# Fitting a nanobody to an Lrp family regulator

The surface this nanobody covers combines two helices, the loops beside them and a stretch of β-strand. It offers hydrophobic side chains, charged groups and backbone available for hydrogen bonding. It belongs to a DNA-binding Lrp family transcriptional regulator from Phyllobacterium, and the sequence used here may be just one domain of that protein.

Target sequence: MKPVFLQLQCFPGKTYEVAAALFEREIVSELYSTSGDYDLLMKIYIPEDQDIGKFINDNVLDIAGIARSLTTMTFTAF

Starting nanobody: QVQLQESGGGLVQPGGSLRLSCAASGFTFSDYLMSWVRQAPGEGREWVSDINSSGSDIFYADSVKGRFTIARDNVKNTLYLLMDSLKSDDTAVYYCARRRGYDGYEIDDPYDHWGQGTQVTVSS

Predicted structure:
Amino acid sequence: MKPVFLQLQCFPGKTYEVAAALFEREIVSELYSTSGDYDLLMKIYIPEDQDIGKFINDNVLDIAGIARSLTTMTFTAF
Amino acid sequence: QVQLQESGGGLVQPGGSLRLSCAASGFTFSDYLMSWVRQAPGEGREWVSDINSSGSDIFYADSVKGRFTIARDNVKNTLYLLMDSLKSDDTAVYYCARRRGYDGYEIDDPYDHWGQGTQVTVSS
């Protein structure tokens, strides 16, 4: 499994609904509301046998209410 | 080639109703989240509503919630916006937009294709 972090900017007033939709997809390892330019920080695990782009498209970016996203891949855990 | 073509705009009095349509071609419409976005004269673009690929997930901007209804027909490849109780503030060009998929680390612009827009004018 590969850990991936996503920061999500939600349309005005939609952060909690987006968070609920993310939890309903049962993919969330950790999810936080954050200050700054993004509204949510999420940690997910992507199975090693799956295309990362397809996984994110199908499970995250097909959720209504997301305006922008930033995906951070990880390589080495310390 | 991806094409999005809006129709159904027009002049309407306050309290009136309109139904906008967006005909989609050149892609698998049922795979994409679709949006309505509007732009009033001299202003930036304002998100109106999202509907996900299956139609199971729908959100509205607070300014239109309860008055507008987004819908899609994945057999006819058509996106709709039913607008009721129209106000002067709703005067804008309304665009159909396709949500950008994952294509790298950062998605700053959520849309990769836009229609030409349809004018909605609400005035007495």

Every structure here is computed, and each reported effect comes from a prediction, not a measurement. Each variant is built on the best design so far, the incumbent, and compared with it. Residues are numbered sequentially along each chain, not by an antibody scheme, and the nanobody's binding loops are called CDR1, CDR2 and CDR3.

## D57→Y and P110→V

Following D57→Y in CDR2 and P110→V in CDR3, the binder is predicted to hold the target less tightly. Binder D57 hydrogen-bonds to the backbone of target A64, whereas tyrosine reaches the target's A21, I63 and E24. Valine keeps proline's contact with target A67, but binder Y105 loses its backbone bond to target T71. The lost bonds may outweigh the new contacts, and neither change is kept.

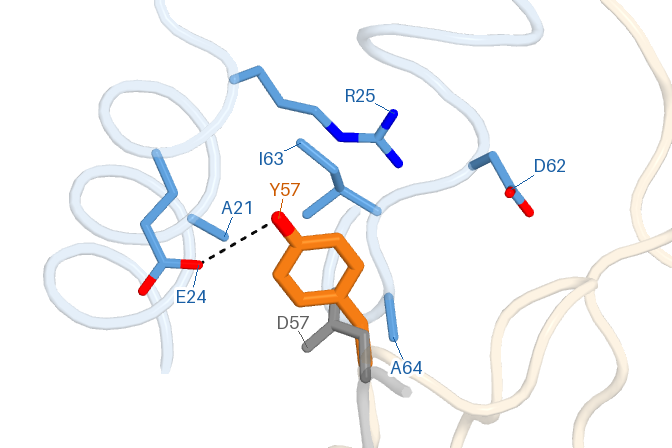
D57→Y near target A21, E24, I63 and A64, with the old side chain gray, the new one orange and target residues blue. Dashes in these pictures mark polar contacts in a single prediction; a bond that most other predictions lack is treated as absent in the text.

## G101→W and E106→Y

Together, G101→W and E106→Y in CDR3 disfavor predicted binding. Tryptophan packs against and hydrogen-bonds to target N57, which glycine only grazes, and tyrosine rests on target L70 as glutamate does. These contacts do not explain the decline. The starting design stays.

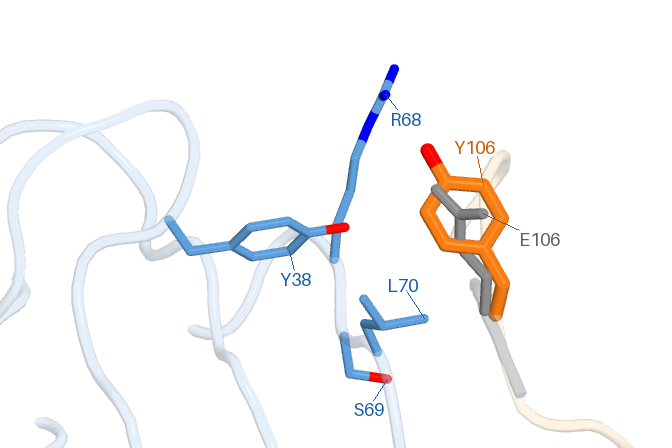
E106→Y beside target Y38, R68 and L70.

## L33→V

Introduce L33→V in CDR1 and predicted binding hardly shifts. Both side chains lie against target D62, so the shorter one seems sufficient. With no clear gain, leucine remains.

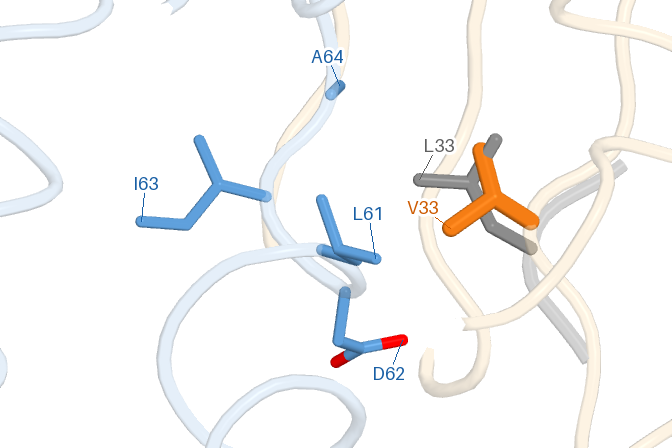
L33→V beside target D62 and A64.

## N52→D and Y105→E

With N52→D in CDR2 and Y105→E in CDR3, the binder is expected to bind far less tightly. In the incumbent, N52 touches target D62 and Y105 pairs backbones with target T71. The variant cannot be placed reliably and is dropped. Repulsion between the new aspartate and target D62 is plausible, though either change could be responsible.

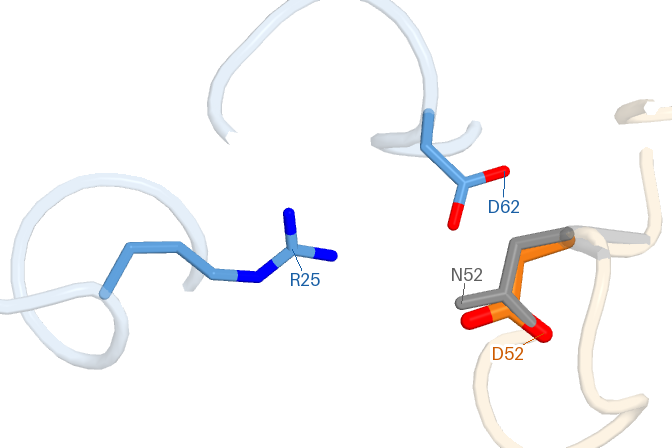
N52→D with target R25 and D62.

## D50→I and Y102→F

The pairing of D50→I in CDR2 with Y102→F in CDR3 favors predicted binding. Isoleucine gives up a hydrogen bond to the backbone of target G65, keeps touching A64 and reaches F11. Phenylalanine preserves tyrosine's contacts with target G53, I56, N57 and T71, and adds L61.

Both changes remove polar groups near hydrophobic target residues, which may make burial easier, but their contributions cannot be separated. This variant becomes the incumbent.

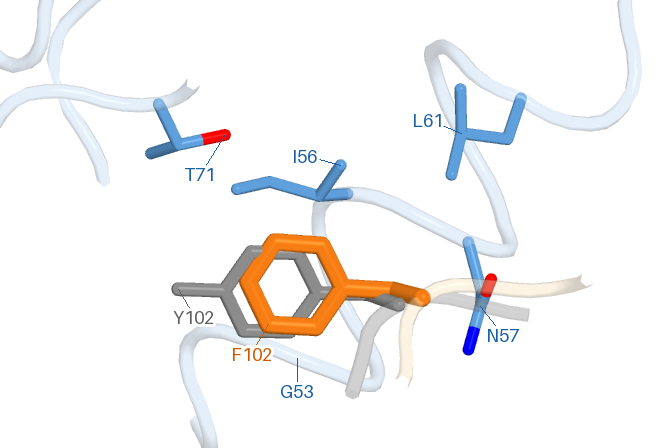
Y102→F among target G53, I56, N57, L61 and T71.

## D57→N and I107→Q

Make D57→N in CDR2 and I107→Q in CDR3, and computed binding improves. The binder's new N57 retains the hydrogen bond to the backbone of target A64. Q107 keeps isoleucine's backbone pairing with target S69 and adds hydrogen bonds to S69 and R68. An amide can both donate and accept such bonds, which may suit this strand, although removing the charge at binder position 57 could also help. Both changes carry forward.

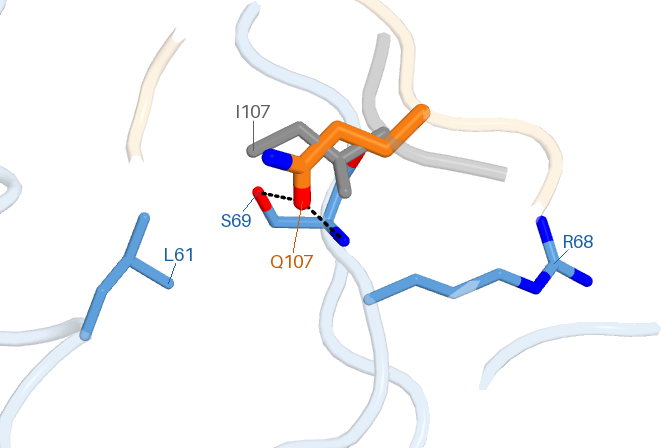
I107→Q beside target R68 and S69.

## F59→K and Q107→S

After F59→K in CDR2 and Q107→S in CDR3, predicted binding is much weaker. The incumbent's F59 covers target K14, E17, A64 and G65, while Q107 bonds to the strand. The variant finds no convincing position and is set aside. Lysine may be repelled by target K14, and serine may be too short to replace glutamine.

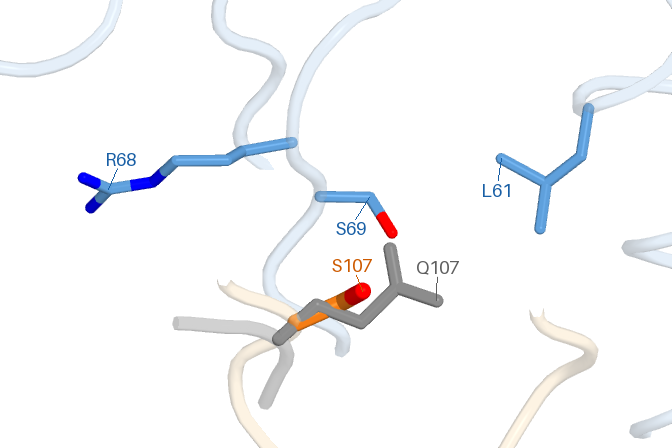
Q107→S with target L61, R68 and S69.

## Y105→L

Y105→L in CDR3 strongly disfavors modelled binding. In the incumbent, tyrosine lies against target T71 and M73 and makes a backbone bond with T71. Leucine scarcely reaches either, and binder Q107 also loses its backbone pairing with target S69. The ring may help hold this part of the loop along the strand, and it stays.

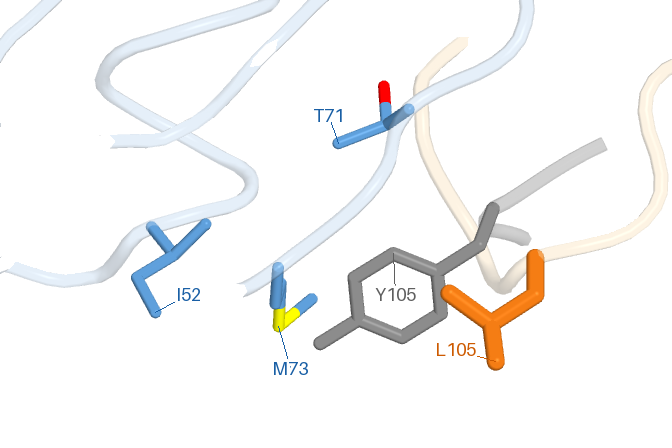
Y105→L near target I52, T71 and M73.

## S53→R

Introduce S53→R in CDR2 and you get an improvement in predicted binding. Serine only brushes target D62 in the incumbent. Arginine packs against it, adds a backbone hydrogen bond, and forms salt bridges with both D58 and D62 of the target. A long, positive side chain appears well matched to this acidic helix face. R53 joins the incumbent.

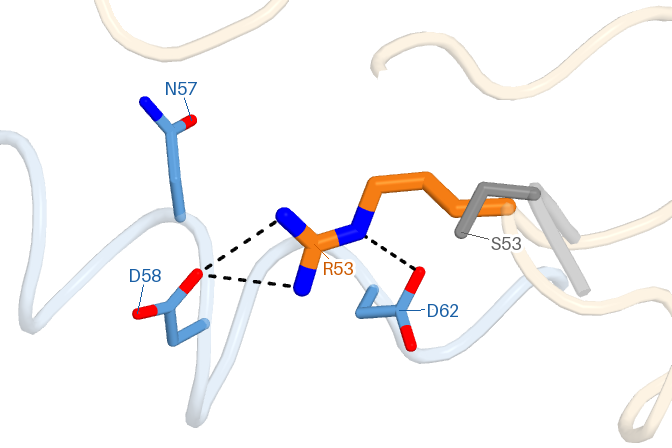
S53→R beside target N57, D58 and D62.

## R53→S and G101→R

Following R53→S in CDR2 and G101→R in CDR3, the binder is expected to bind less tightly. Serine hydrogen-bonds to target D62, but the salt bridges are gone, and R101 merely rests against target N57, which glycine grazes. The binder's net charge is unchanged, suggesting that the placement of the charge matters. The incumbent stands.

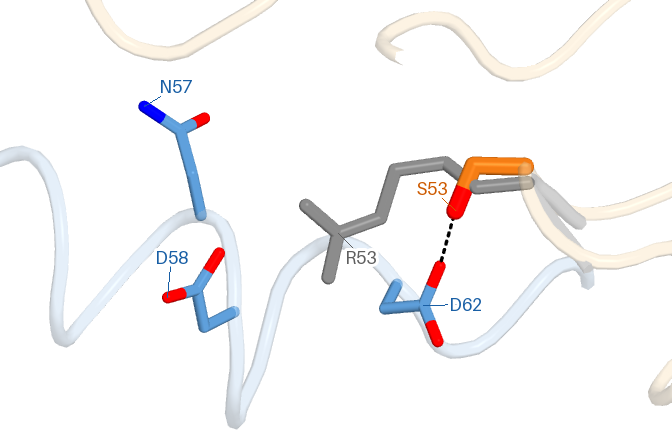
R53→S beside target N57, D58 and D62.

## N52→Y and E106→L

Combined, N52→Y in CDR2 and E106→L in CDR3 weigh heavily against predicted binding. The incumbent's N52 hydrogen-bonds to target D62 and its E106 touches target L70, but the variant yields no trustworthy complex to compare. Tyrosine may be too bulky for the site, though the leucine could share the blame. Neither is kept.

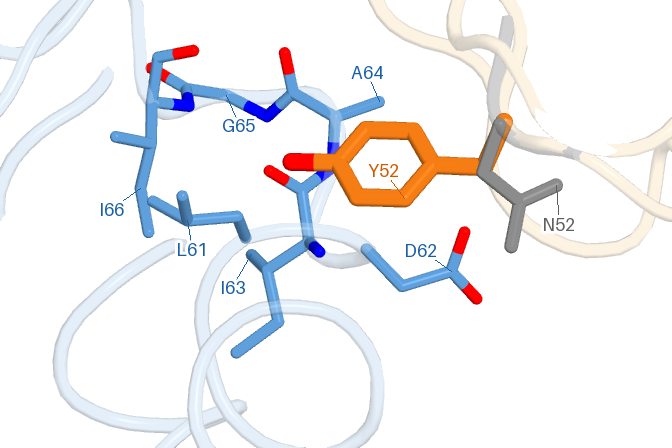
N52→Y laid onto the incumbent's pose, near target L61, D62, I63 and A64.

## F59→L and Y111→F

Make F59→L in CDR2 and Y111→F in CDR3, and computed binding stays about level. Leucine keeps contact with target K14 and A64 while losing E17 and G65, and either ring at binder position 111 meets target F11. Hydrophobic coverage may be enough at both sites. The incumbent is retained.

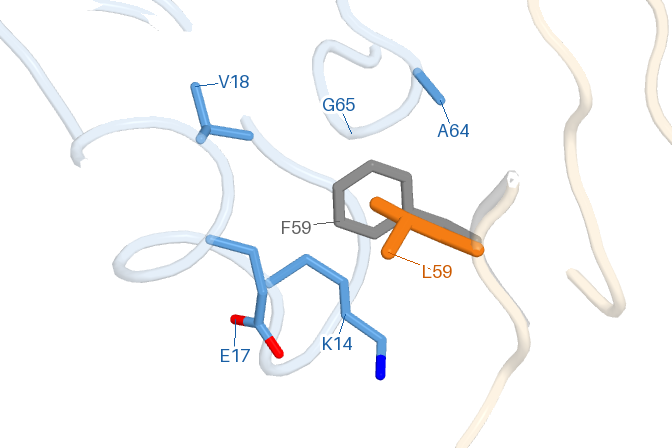
F59→L among target K14, E17, A64 and G65.

## E106→S and D108→R

With E106→S and D108→R in CDR3, the binder is predicted to bind about as tightly as the incumbent. Serine loses most of glutamate's contact with target L70, and binder residue 108 only skims target R68 whatever its charge. Both side chains look peripheral, and neither change is adopted.

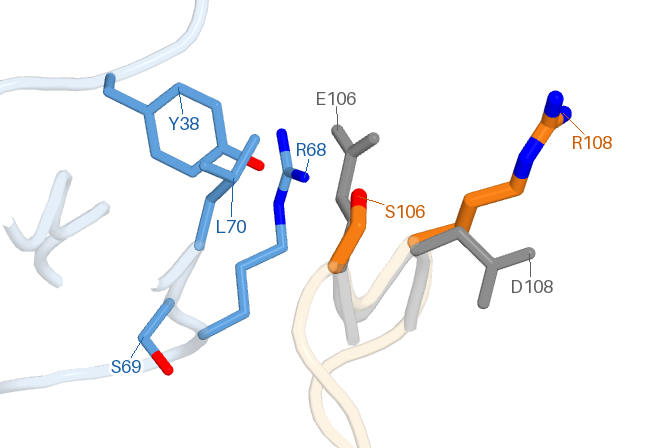
E106→S and D108→R near target Y38, R68, S69 and L70.

## F102→L

F102→L in CDR3 disfavors predicted binding. Leucine keeps the backbone bond to target N57 and the packing against G53 and I56, but touches L61 in place of T71. The broad, flat ring probably fills this site better, and phenylalanine stays.

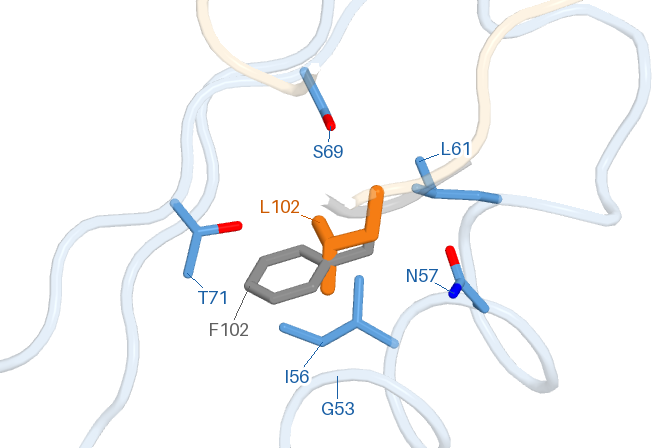
F102→L among target G53, I56, L61 and T71.

## R99→H

Introduce R99→H in CDR3 and modelled binding falls steeply. Arginine lies against target L61 and hydrogen-bonds to the backbones of L61 and I66. Histidine touches target F11 instead, while binder Y111 loses its contact with F11 and binder Q107 its bond to target R68. Arginine's reach and hydrogen-bond donors seem to anchor the loop, and R99 remains.

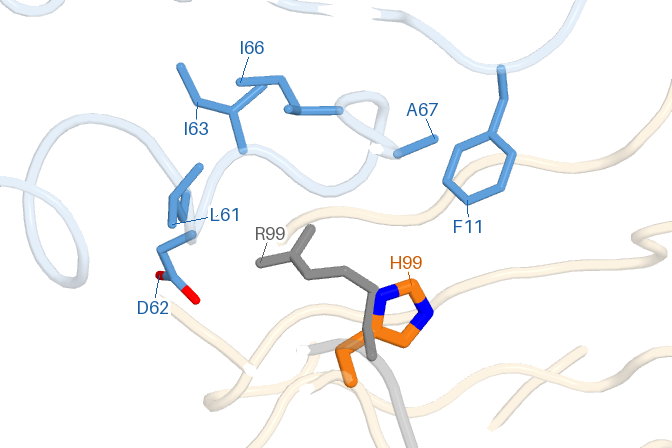
R99→H near target F11, L61 and I66.

## F102→T and P110→L

After F102→T and P110→L in CDR3, the binder is expected to bind far less tightly. Threonine loses the ring's contacts with target G53 and T71, though it touches L61. Leucine extends beyond proline's partner, target A67, to F11 and R68. Meanwhile binder E106 and Y111 lose their packing, and Q107 loses a hydrogen bond. An underfilled site and a crowded loop could both contribute. The pair is discarded.

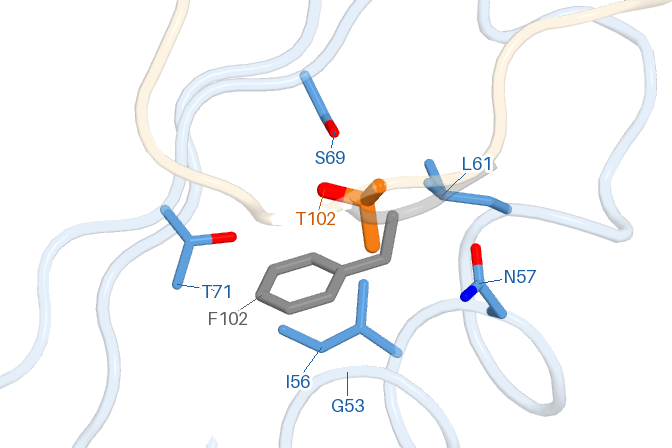
F102→T among target G53, I56, L61 and T71.

## N52→R

N52→R in CDR2 sharply disfavors predicted binding. Asparagine packs against and hydrogen-bonds to target D62, whereas the variant has no dependable docked arrangement. Arginine's charge should complement that aspartate, so size or geometry is the likelier problem. N52 stays.

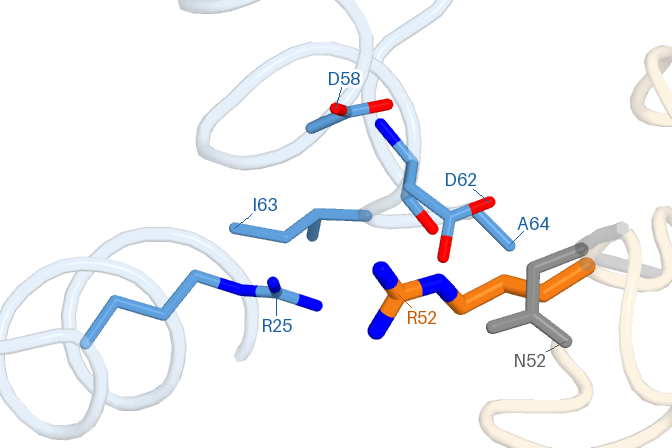
N52→R laid onto the incumbent's pose, near target R25, D58 and D62.

## R53→N

Make R53→N in CDR2 and you get a decline in computed binding. Asparagine is shorter and neutral, so the salt bridges to target D58 and D62 disappear. Neighbouring binder N52 also loses its hold on target D62, suggesting that arginine helps seat this part of the loop. R53 is retained.

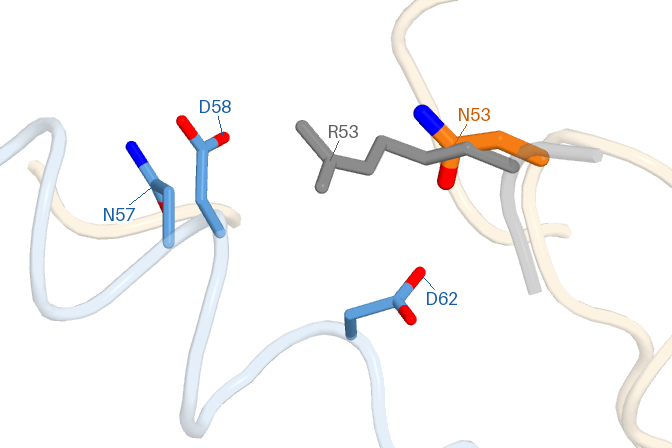
R53→N beside target N57, D58 and D62.

## Q107→E and P110→L

Following Q107→E and P110→L in CDR3, predicted binding is far weaker. Glutamate, whose charged side chain cannot donate hydrogen bonds, keeps none of Q107's bonds to target R68 and S69. Leucine again reaches past target A67 to F11, and binder Y111 again loses its contact there. That recurrence hints at crowding by leucine, but neither change is tested alone. The incumbent stands.

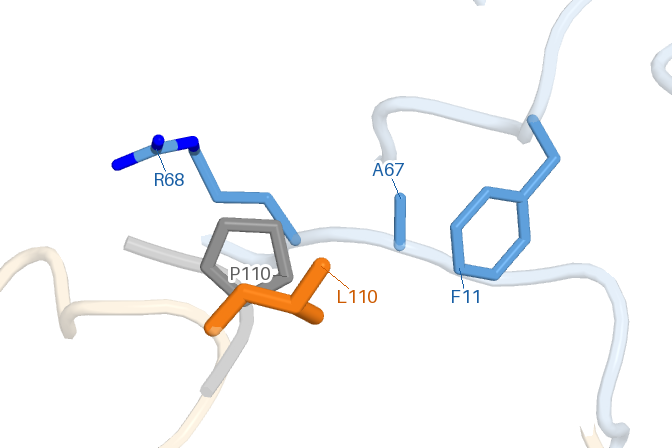
P110→L beside target F11, A67 and R68.

## The resulting design

The best design carries D50→I, S53→R, D57→N, Y102→F and I107→Q. It is predicted to bind far better than the starting nanobody, with a confidently modelled interface.

Final sequence: QVQLQESGGGLVQPGGSLRLSCAASGFTFSDYLMSWVRQAPGEGREWVSIINRSGSNIFYADSVKGRFTIARDNVKNTLYLLMDSLKSDDTAVYYCARRRGFDGYEQDDPYDHWGQGTQVTVSS

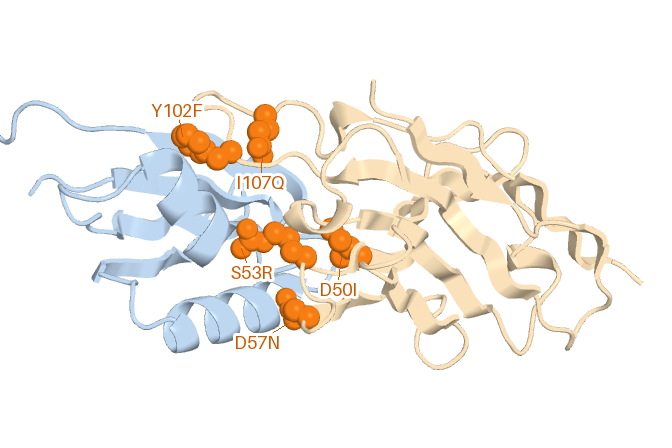
The final complex, with the target pale blue, the binder pale orange and the changed side chains as orange spheres.

## What this target wants

At the acidic helix face formed by target D58 and D62, the predictions favor a long, positive arginine at binder position 53 beside a compact, neutral asparagine at 52. They also favor binder R99, which reaches the target backbone at L61 and I66.

On the hydrophobic patches, they favor phenylalanine at binder position 102, against target G53, I56 and T71. Isoleucine at 50 appears to suit target F11 and A64, although it is never tested alone. Along the target's strand, tyrosine is preferred to leucine at binder position 105, and paired changes point to glutamine at 107 for bonding with target S69.

Binder positions 33, 59, 106, 108 and 111 tolerate some substitutions. The predictions argue against bulk or charge at 52, smaller side chains at 53, 99 and 102, and, less certainly, replacing P110. Above all, they favor keeping CDR3's hydrogen bonds to the target backbone, since extra contacts elsewhere do not make up for their loss in these variants.